# Nanobody replacements against a head decoration protein

The surface covered by this nanobody combined a helical stretch, where hydrophobic and charged side chains lay together, with neighbouring strands and loops. It belonged to a head decoration protein from an unclassified Anaerocolumna.

Target sequence: MAEVLFHKESEFTPDSLIVSTKIGLITKGAKLAPKQGILKRGSLIGKAADSLYYLTGTKVSDVPTGVTGVLTDDTDTGEATATDPVVTTQYITGDFNRDALYVHETVNLEDYEDELRKLGIFMQNTIN

Starting nanobody: EVQLVESGGGLVQAGGSLRLSCVASGIDLLFFGLAWYRQPPGNERDWVATIFLKKISYADSVKGRFTVSRDNAKNTLYLQMNSLEPEDTATYYCWDSNRDIWGQGTLVTVSS

Structure prediction before any mutation:
Amino acid sequence: MAEVLFHKESEFTPDSLIVSTKIGLITKGAKLAPKQGILKRGSLIGKAADSLYYLTGTKVSDVPTGVTGVLTDDTDTGEATATDPVVTTQYITGDFNRDALYVHETVNLEDYEDELRKLGIFMQNTIN
Amino acid sequence: EVQLVESGGGLVQAGGSLRLSCVASGIDLLFFGLAWYRQPPGNERDWVATIFLKKISYADSVKGRFTVSRDNAKNTLYLQMNSLEPEDTATYYCWDSNRDIWGQGTLVTVSS
């Protein structure tokens, strides 16, 4: 079955992740390591020393993965038998809803808000 | 241009100490996802230590001898290396995994 992109004649609005476009959204490619299951749009990701990208906080050879950006799309990296990395994109700067950001369960996102701001990743509360 | 610059390497006798520095220019250092790596002559880069948020982790081969510290006011990451052994001879690199930038390295030679 072919997937077809369609256009609505109504407005395009940011989804629950992007709070505003006053800060320009800049994207960059990311090669996600396999075997991480489905990573959601809004996952913080970073590059490990193996040059592959992981959900922030994931340990690779005992080293937790940092942050380079925010995953732009739900991405299926496969299950335990997957062997191939998956090419996707990440926002490297932007103004994001903090309740729509995801990290590895071992990470408390509030602990590094100031560090994320220095990267240009801004965590905002929404008024809904 | 954004760069990381390591310094403090040199020749030291076994049992001695050195302190390496990693200074960022053009940006503030981020203290999550910062690491020290080393490359012995003729070998691949080996992980030495990492700062991730408030946690510091060390490779087994350096635990108890090496200490990572930081000085936010000086925008500097340090590696204090004590009780150096000839096997610690390597070029030492600082890596900011968040920006995917490596320093140029500083050579440490430990003589027996």
């Amino acid at each position: 079955m072919a997937e077809v992109l369609f256009h609505k004649e109504s407005e395009f609005t940011p989804d629950s992740l992007i709070v505003s476009t006053k800060i320009g959204l800049i994207t960059k490619g990311a090669k996600l390591a396999p075997k991480q299951g489905i990573l959601k749009r809004g996952s913080l990701i970073g590059k490990a020393a193996d040059s592959l990208y992981y959900l922030t906080g994931t340990k690779v050879s005992d080293v937790p993965t940092g942050v380079t950006g925010v995953l732009t799309d739900d991405t299926d990296t496969g299950e335990a038998t997957a062997t191939d990395p998956v090419v996707t994109t990440q926002y490297i700067t932007g103004d994001f809803n903090r309740d729509a950001l995801y990290v590895h369960e071992t990470v408390n996102l509030e602990d590094y808000e100031d560090e994320l701001r220095k990267l240009g990743i801004f965590m905002q509360n929404t008024i809904n | 241009e954004v760069q990381l610059v390591e310094s403090g390497g040199g020749l030291v006798q076994a049992g001695g100490s050195l302190r390496l520095s990693c200074v960022a220019s053009g940006i503030d250092l981020l203290f999550f996802g910062l690491a020290w790596y080393r490359q012995p002559p003729g070998n691949e880069r080996d992980w030495v230590a990492t700062i991730f948020l408030k946690k510091i982790s060390y490779a087994d081969s350096v635990k108890g001898r090496f200490t990572v510290s930081r000085d936010n006011a000086k925008n500097t990451l340090y590696l204090q290396m004590n009780s150096l052994e000839p096997e610690d001879t390597a070029t030492y690199y600082c890596w900011d995994s968040n920006r995917d930038i490596w320093g140029q390295g500083t050579l440490v030679t430990v003589s027996s």

All structures and changes in binding described here were computed, not measured. Numbering is sequential along each chain and follows no antibody scheme.

At the start, the binder's loops CDR1, CDR2 and CDR3 all met the target, as did its framework residues Tyr37 and Trp47. Each mutant was built from and compared with the best design so far, called the incumbent.

## S97W

The binder's Ser97, in CDR3, grazed target Lys47, Gly66 and Thr68. On this prediction, S97W would make binding weaker. No reliable pose emerged, but the indole may have been too bulky for the space.

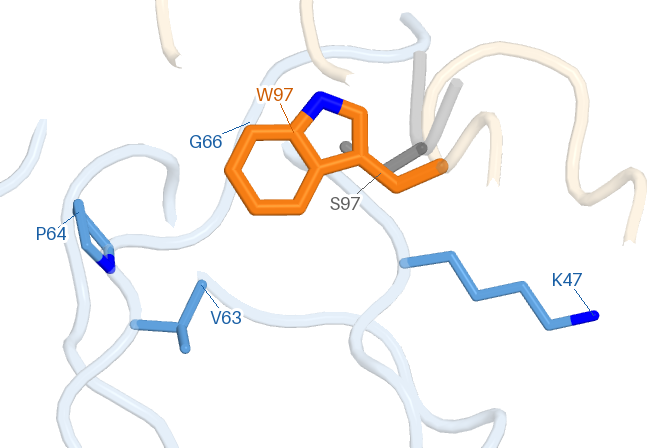
S97W, with the old side chain gray, the new one orange, and target Lys47, Val63, Pro64 and Gly66 blue. The close-ups each come from a single predicted structure, whose polar contacts are dashed; the text counts only contacts that most of the models share.

## F32H

In CDR1, Phe32 lay against target Val67, Tyr112, Glu115 and Leu119. Swapped into the incumbent, F32H impaired predicted binding. The mutant could not be placed with confidence; polar histidine probably suited this largely hydrophobic patch poorly.

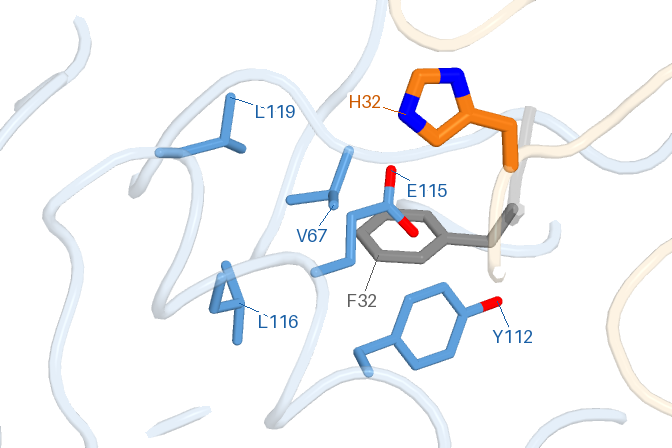
F32H beside target Val67, Tyr112, Glu115 and Leu119.

## R99N

Arg99 of CDR3 rested on the target's helical Leu119. Where R99N was made, computed affinity slipped. The new contacts were uncertain, though asparagine may have been too short and polar to cover the leucine.

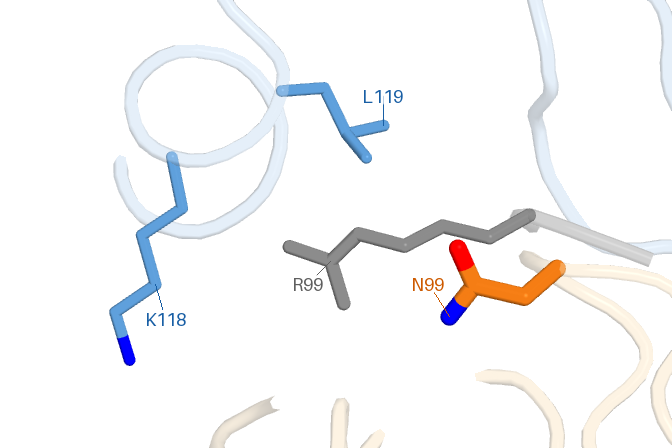
R99N near target Lys118 and Leu119.

## L29M

Leu29 of CDR1 had no steady contact with the target. In predicted binding, the L29M mutant was impaired. Its pose was unsettled, and the contacts did not explain the loss.

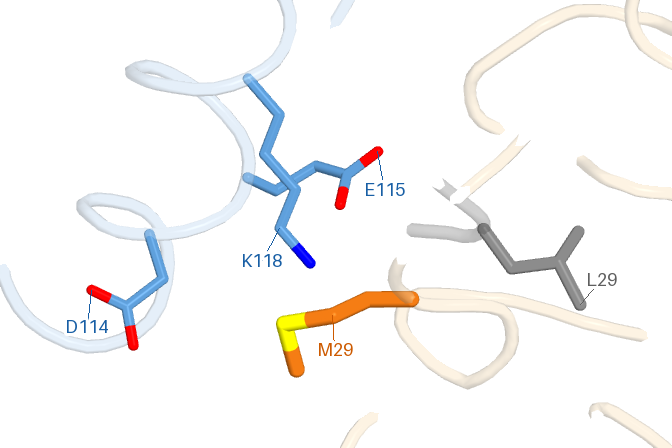
L29M with target Asp114, Glu115 and Lys118.

## L30K

Leu30 of CDR1 leaned on Glu115, Lys118 and Leu119 in the target's helix. L30K was predicted to lower affinity. No dependable complex resulted; lysine may have sacrificed hydrophobic packing while bringing like charge near target Lys118.

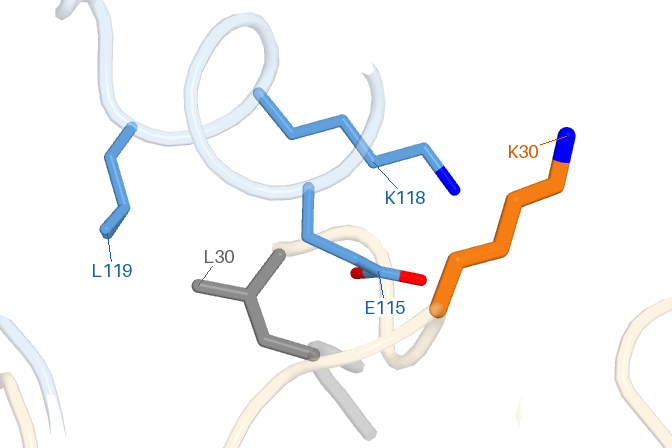
L30K laid onto the earlier design's pose, with target Glu115, Lys118 and Leu119.

## L30R

The binder's Leu30, still against that helix, was next replaced by arginine. As modelled, L30R was a loss for binding. Its placement was doubtful, but another long, positive side chain plausibly met the same difficulty as lysine.

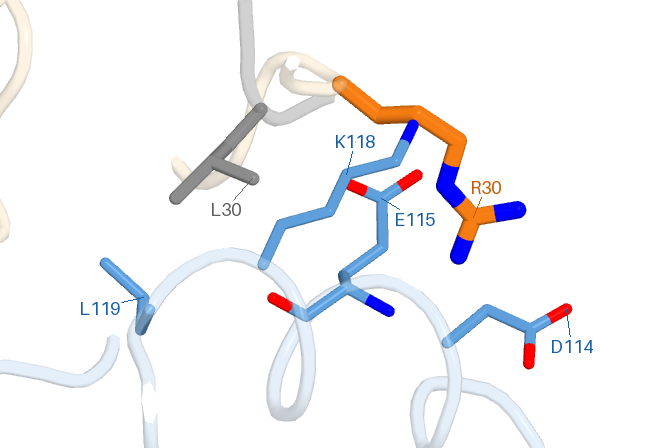
L30R laid onto the earlier design's pose, with target Asp114, Glu115, Lys118 and Leu119.

## S97Q

Glutamine replaced CDR3's Ser97, which only brushed target Lys47, Gly66 and Thr68. By this prediction, S97Q would leave binding about the same. Glutamine also reached target Val63, Pro64 and Thr65, but every touch was light, apparently too light to help. The incumbent kept serine.

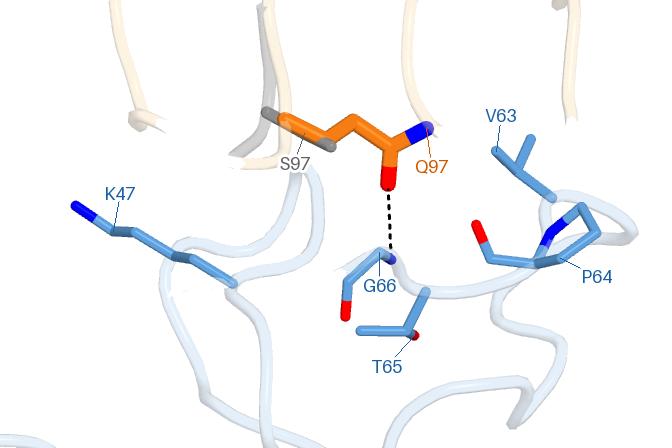
S97Q near target Lys47, Val63, Pro64, Thr65 and Gly66.

## N98R

Asn98 of CDR3 hydrogen-bonded to the backbone of target Val67 and sat against both that residue and Leu119. Introduced into the incumbent, N98R weakened modelled binding. No clear pose was found; arginine was probably too long to reproduce the hydrogen bond.

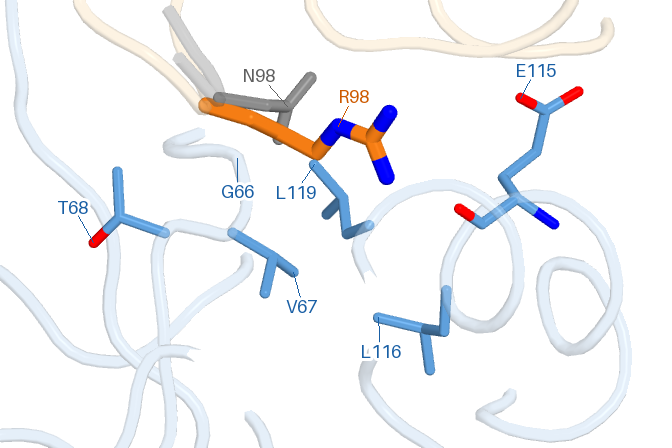
N98R laid onto the earlier design's pose, with target Gly66, Val67, Thr68 and Leu119.

## D28W

Asp28 of CDR1 made only glancing contact with target Lys118. With D28W, expected affinity fell. The mutant's geometry was uncertain, so lost charge attraction and added bulk both remained possible causes.

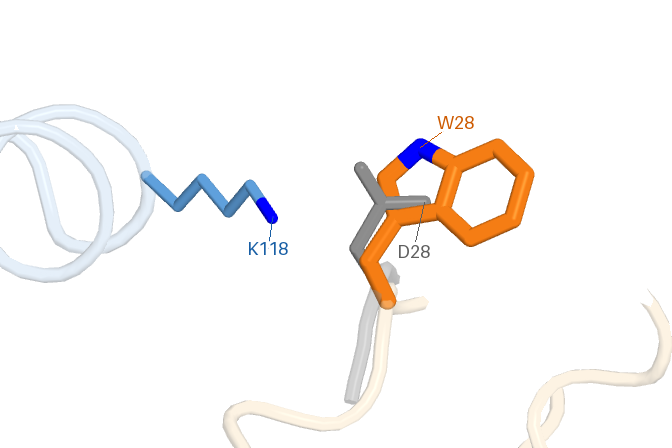
D28W beside target Lys118.

## L30D

Aspartate replaced the binder's Leu30, which covered target Glu115, Lys118 and Leu119. Predicted binding was poorer in the L30D mutant, and no trustworthy pose emerged. Target Glu115 may have repelled it, but losses with either charge suggested that leucine's hydrophobicity mattered most.

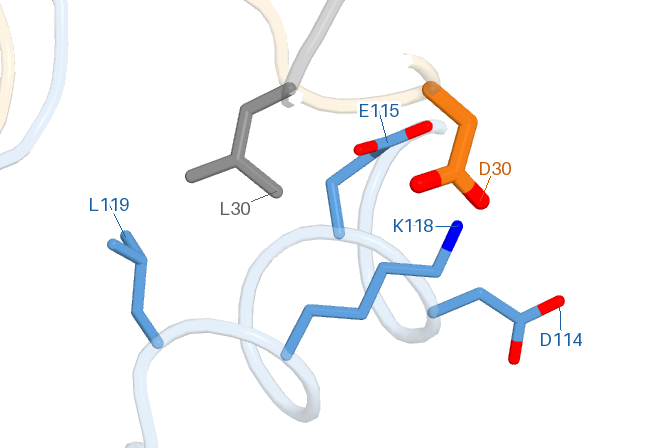
L30D laid onto the earlier design's pose, with target Asp114, Glu115, Lys118 and Leu119.

## F32A

Alanine removed the ring that the binder's Phe32 set against target Val67, Tyr112, Glu115 and Leu119. F32A was computed to be affinity-lowering. Its contacts could not be assigned reliably, but a methyl group probably left the patch underfilled.

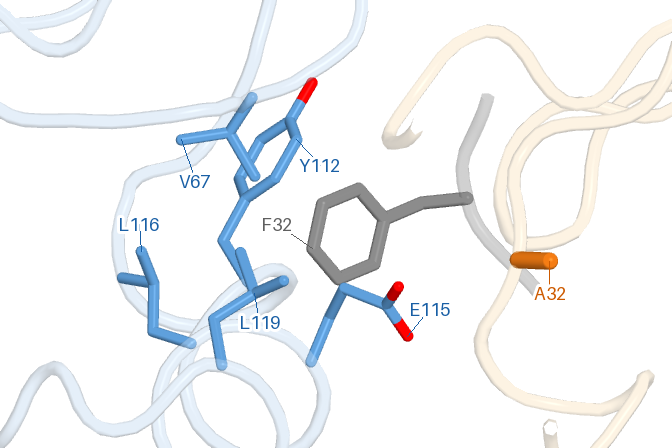
F32A facing target Val67, Tyr112, Glu115 and Leu119.

## W95F

Trp95 of CDR3 lay over target Ala48 and Ala49. The prediction made W95F a loss for binding. The complex was poorly defined; the smaller ring may have covered these short side chains less well.

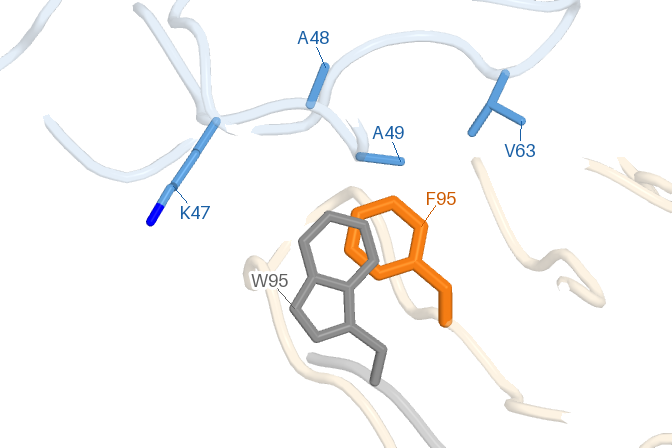
W95F with target Lys47, Ala48, Ala49 and Val63.

## T50Y

Thr50 of CDR2 pressed against Val63 on a target strand. On this prediction, T50Y would weaken binding. No firm placement followed, perhaps because tyrosine crowded a space that fitted threonine. The starting design remained the incumbent.

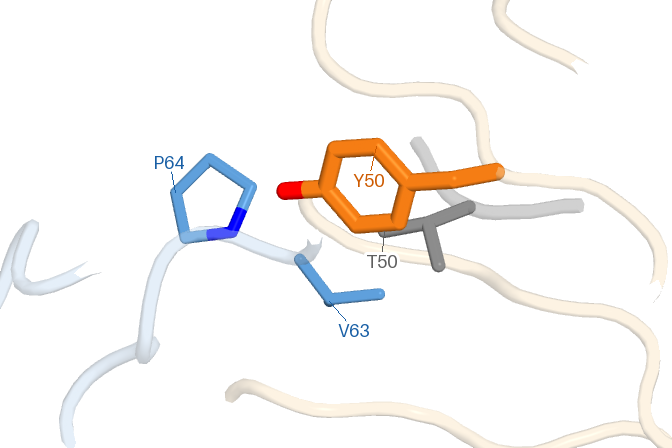
T50Y beside target Val63 and Pro64.

## F32L

Leucine replaced the binder's Phe32, whose ring met target Val67, Tyr112, Glu115 and Leu119. Swapped into the incumbent, F32L boosted predicted binding and was carried forward.

Leu32 rested on target Tyr112 and Glu115, so added contacts did not explain the gain. Taken with histidine and alanine, the result suggested a need for substantial hydrophobic volume, with a branched chain fitting better than a flat ring.

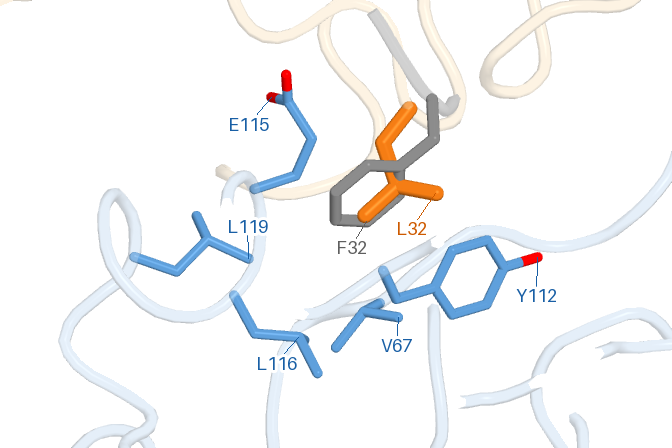
F32L among target Val67, Tyr112, Glu115, Leu116 and Leu119.

## F52L

In the new incumbent, Phe52 of CDR2 contacted target Pro64, Val107 and Tyr112. Where F52L was made, computed affinity climbed, and the replacement was kept alongside F32L.

Leu52 settled on target Gly66. The binder's Leu32 gained a backbone-to-backbone hydrogen bond with target Val67 and contact with Leu119, while binder Leu53 reached target Glu115. In exchange, binder Leu32, Thr50 and Asn98 lost their packing against target Tyr112, Val63 and Val67, respectively. The smaller side chain may have let the nanobody reseat so that the backbones could pair.

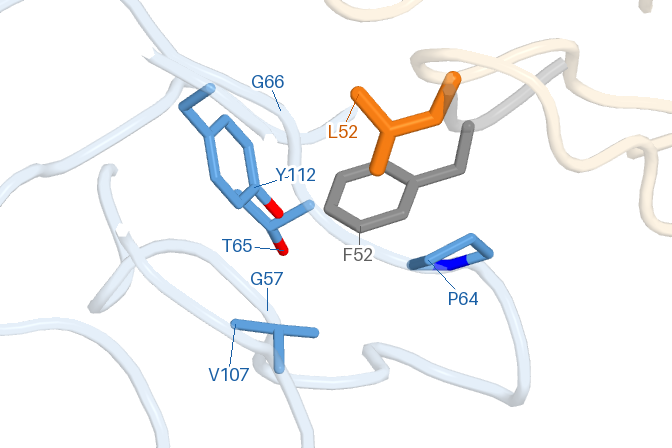
F52L with target Pro64, Gly66, Val107 and Tyr112.

## S97Q with F32L and F52L

The binder's Ser97 now skimmed target Lys47 and Thr68. In this background, the S97Q mutant was impaired in predicted binding, and serine stayed.

Glutamine added only faint contact with target Pro64 and Gly66, which did not explain the loss. Since the same replacement had been neutral earlier, the reseated interface may have been less tolerant of its length.

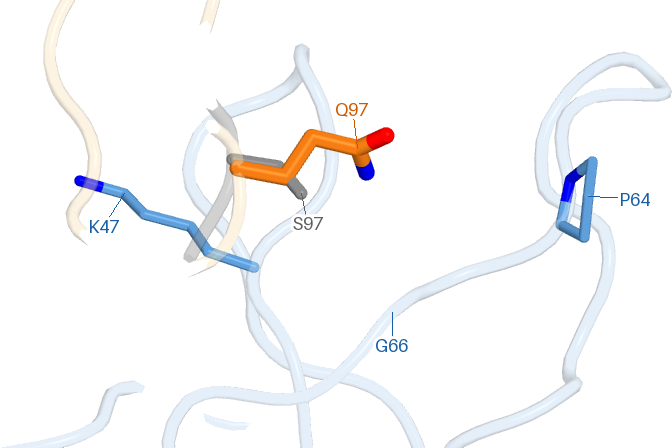
S97Q near target Lys47, Pro64 and Gly66.

## F31G

Phe31 of CDR1 lay against target Glu115 and hydrogen-bonded to it through the backbone. As modelled, F31G was a large loss for binding and was not kept.

Gly31 scarcely reached Glu115. Binder Leu32 lost its hydrogen bond to target Val67 and its packing with Leu119, and binder Leu53 parted from target Glu115. Glycine frees a backbone to move, so these wider losses suggested that phenylalanine had helped hold the loop in shape.

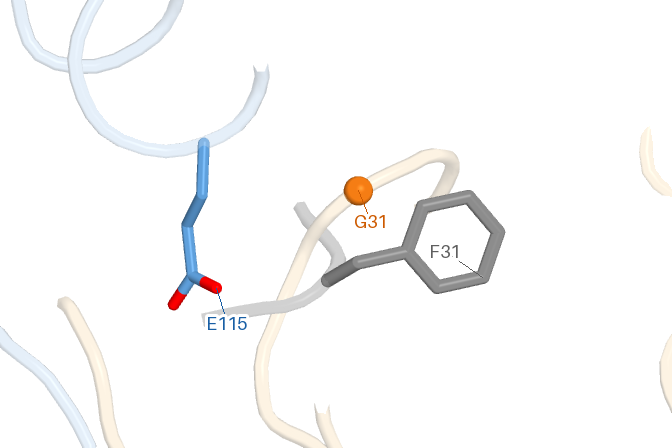
F31G beside target Glu115.

## L53V

Leu53 of CDR2 sat against the target's helical Asp111, Tyr112 and Glu115. On this prediction, L53V would make binding stronger, and the mutant became the incumbent.

Val53 retained target Asp111 and Tyr112 but released Glu115. Binder Leu32, Trp47 and Leu52 gained contact with target Leu116, Asp62 and Tyr112, respectively. The shorter side chain plausibly let the surrounding surfaces close together.

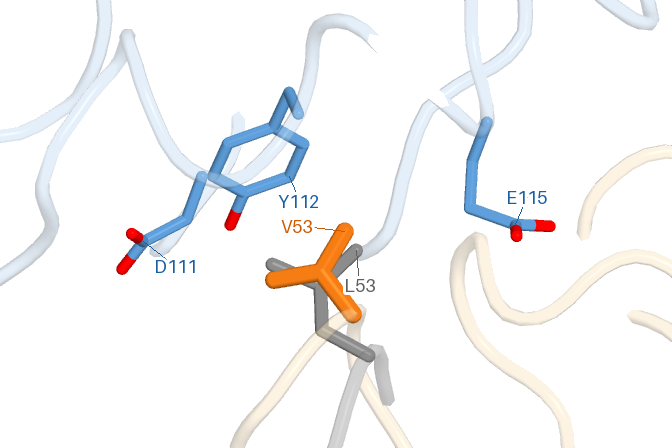
L53V with target Asp111, Tyr112 and Glu115.

## The final design

The best design overall carried F32L, F52L and L53V, and its predicted binding was far better than that of the start.

Final nanobody: EVQLVESGGGLVQAGGSLRLSCVASGIDLLFLGLAWYRQPPGNERDWVATILVKKISYADSVKGRFTVSRDNAKNTLYLQMNSLEPEDTATYYCWDSNRDIWGQGTLVTVSS

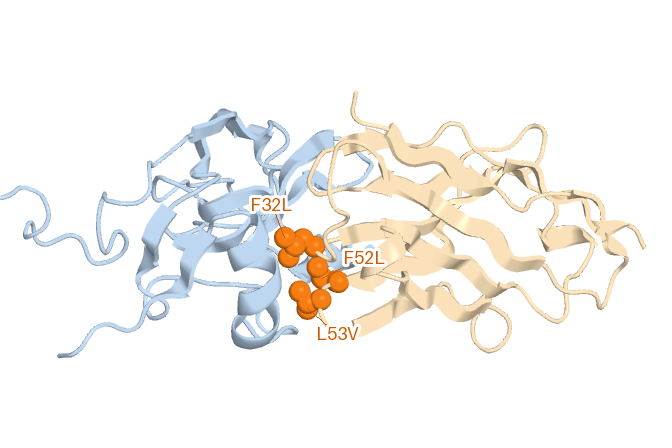
The whole final complex, with the target pale blue, the binder pale orange, and side chains that differ from the start as orange spheres.

## What this target wants from a binder

In the confidently modelled final interface, binder Leu30, Phe31 and Leu32 covered the target's helix at Glu115, Leu116, Lys118 and Leu119, while binder Leu52 and Val53 met target Tyr112. The predictions favored hydrophobic side chains at all these positions: leucine at 30, phenylalanine over glycine at 31, leucine over phenylalanine at 32 and 52, and valine over leucine at 53.

Polar contacts accompanied this packing. Binder Leu32 and Asn98 hydrogen-bonded to the backbone of target Val67, and binder Phe31 to target Glu115. Binder Lys54 and Asp100 formed salt bridges with target Asp111 and Lys47, although neither bridge was tested by replacement. Elsewhere, binder Trp95 and Tyr37 covered target Ala49, and binder Trp47, Thr50 and Ser57 gathered around target Pro64.

The predictions favored keeping the binder's broad Trp95, hydrogen-bonding Asn98, and small Thr50 and Ser97, along with Asp28, Leu29 and Arg99. They disfavored charge at 30, glycine at 31, histidine or alanine at 32, and large rings at 50 or 97. Modest trimming was favored at 32, 52 and 53, where the side chains stayed hydrophobic and large enough to pack.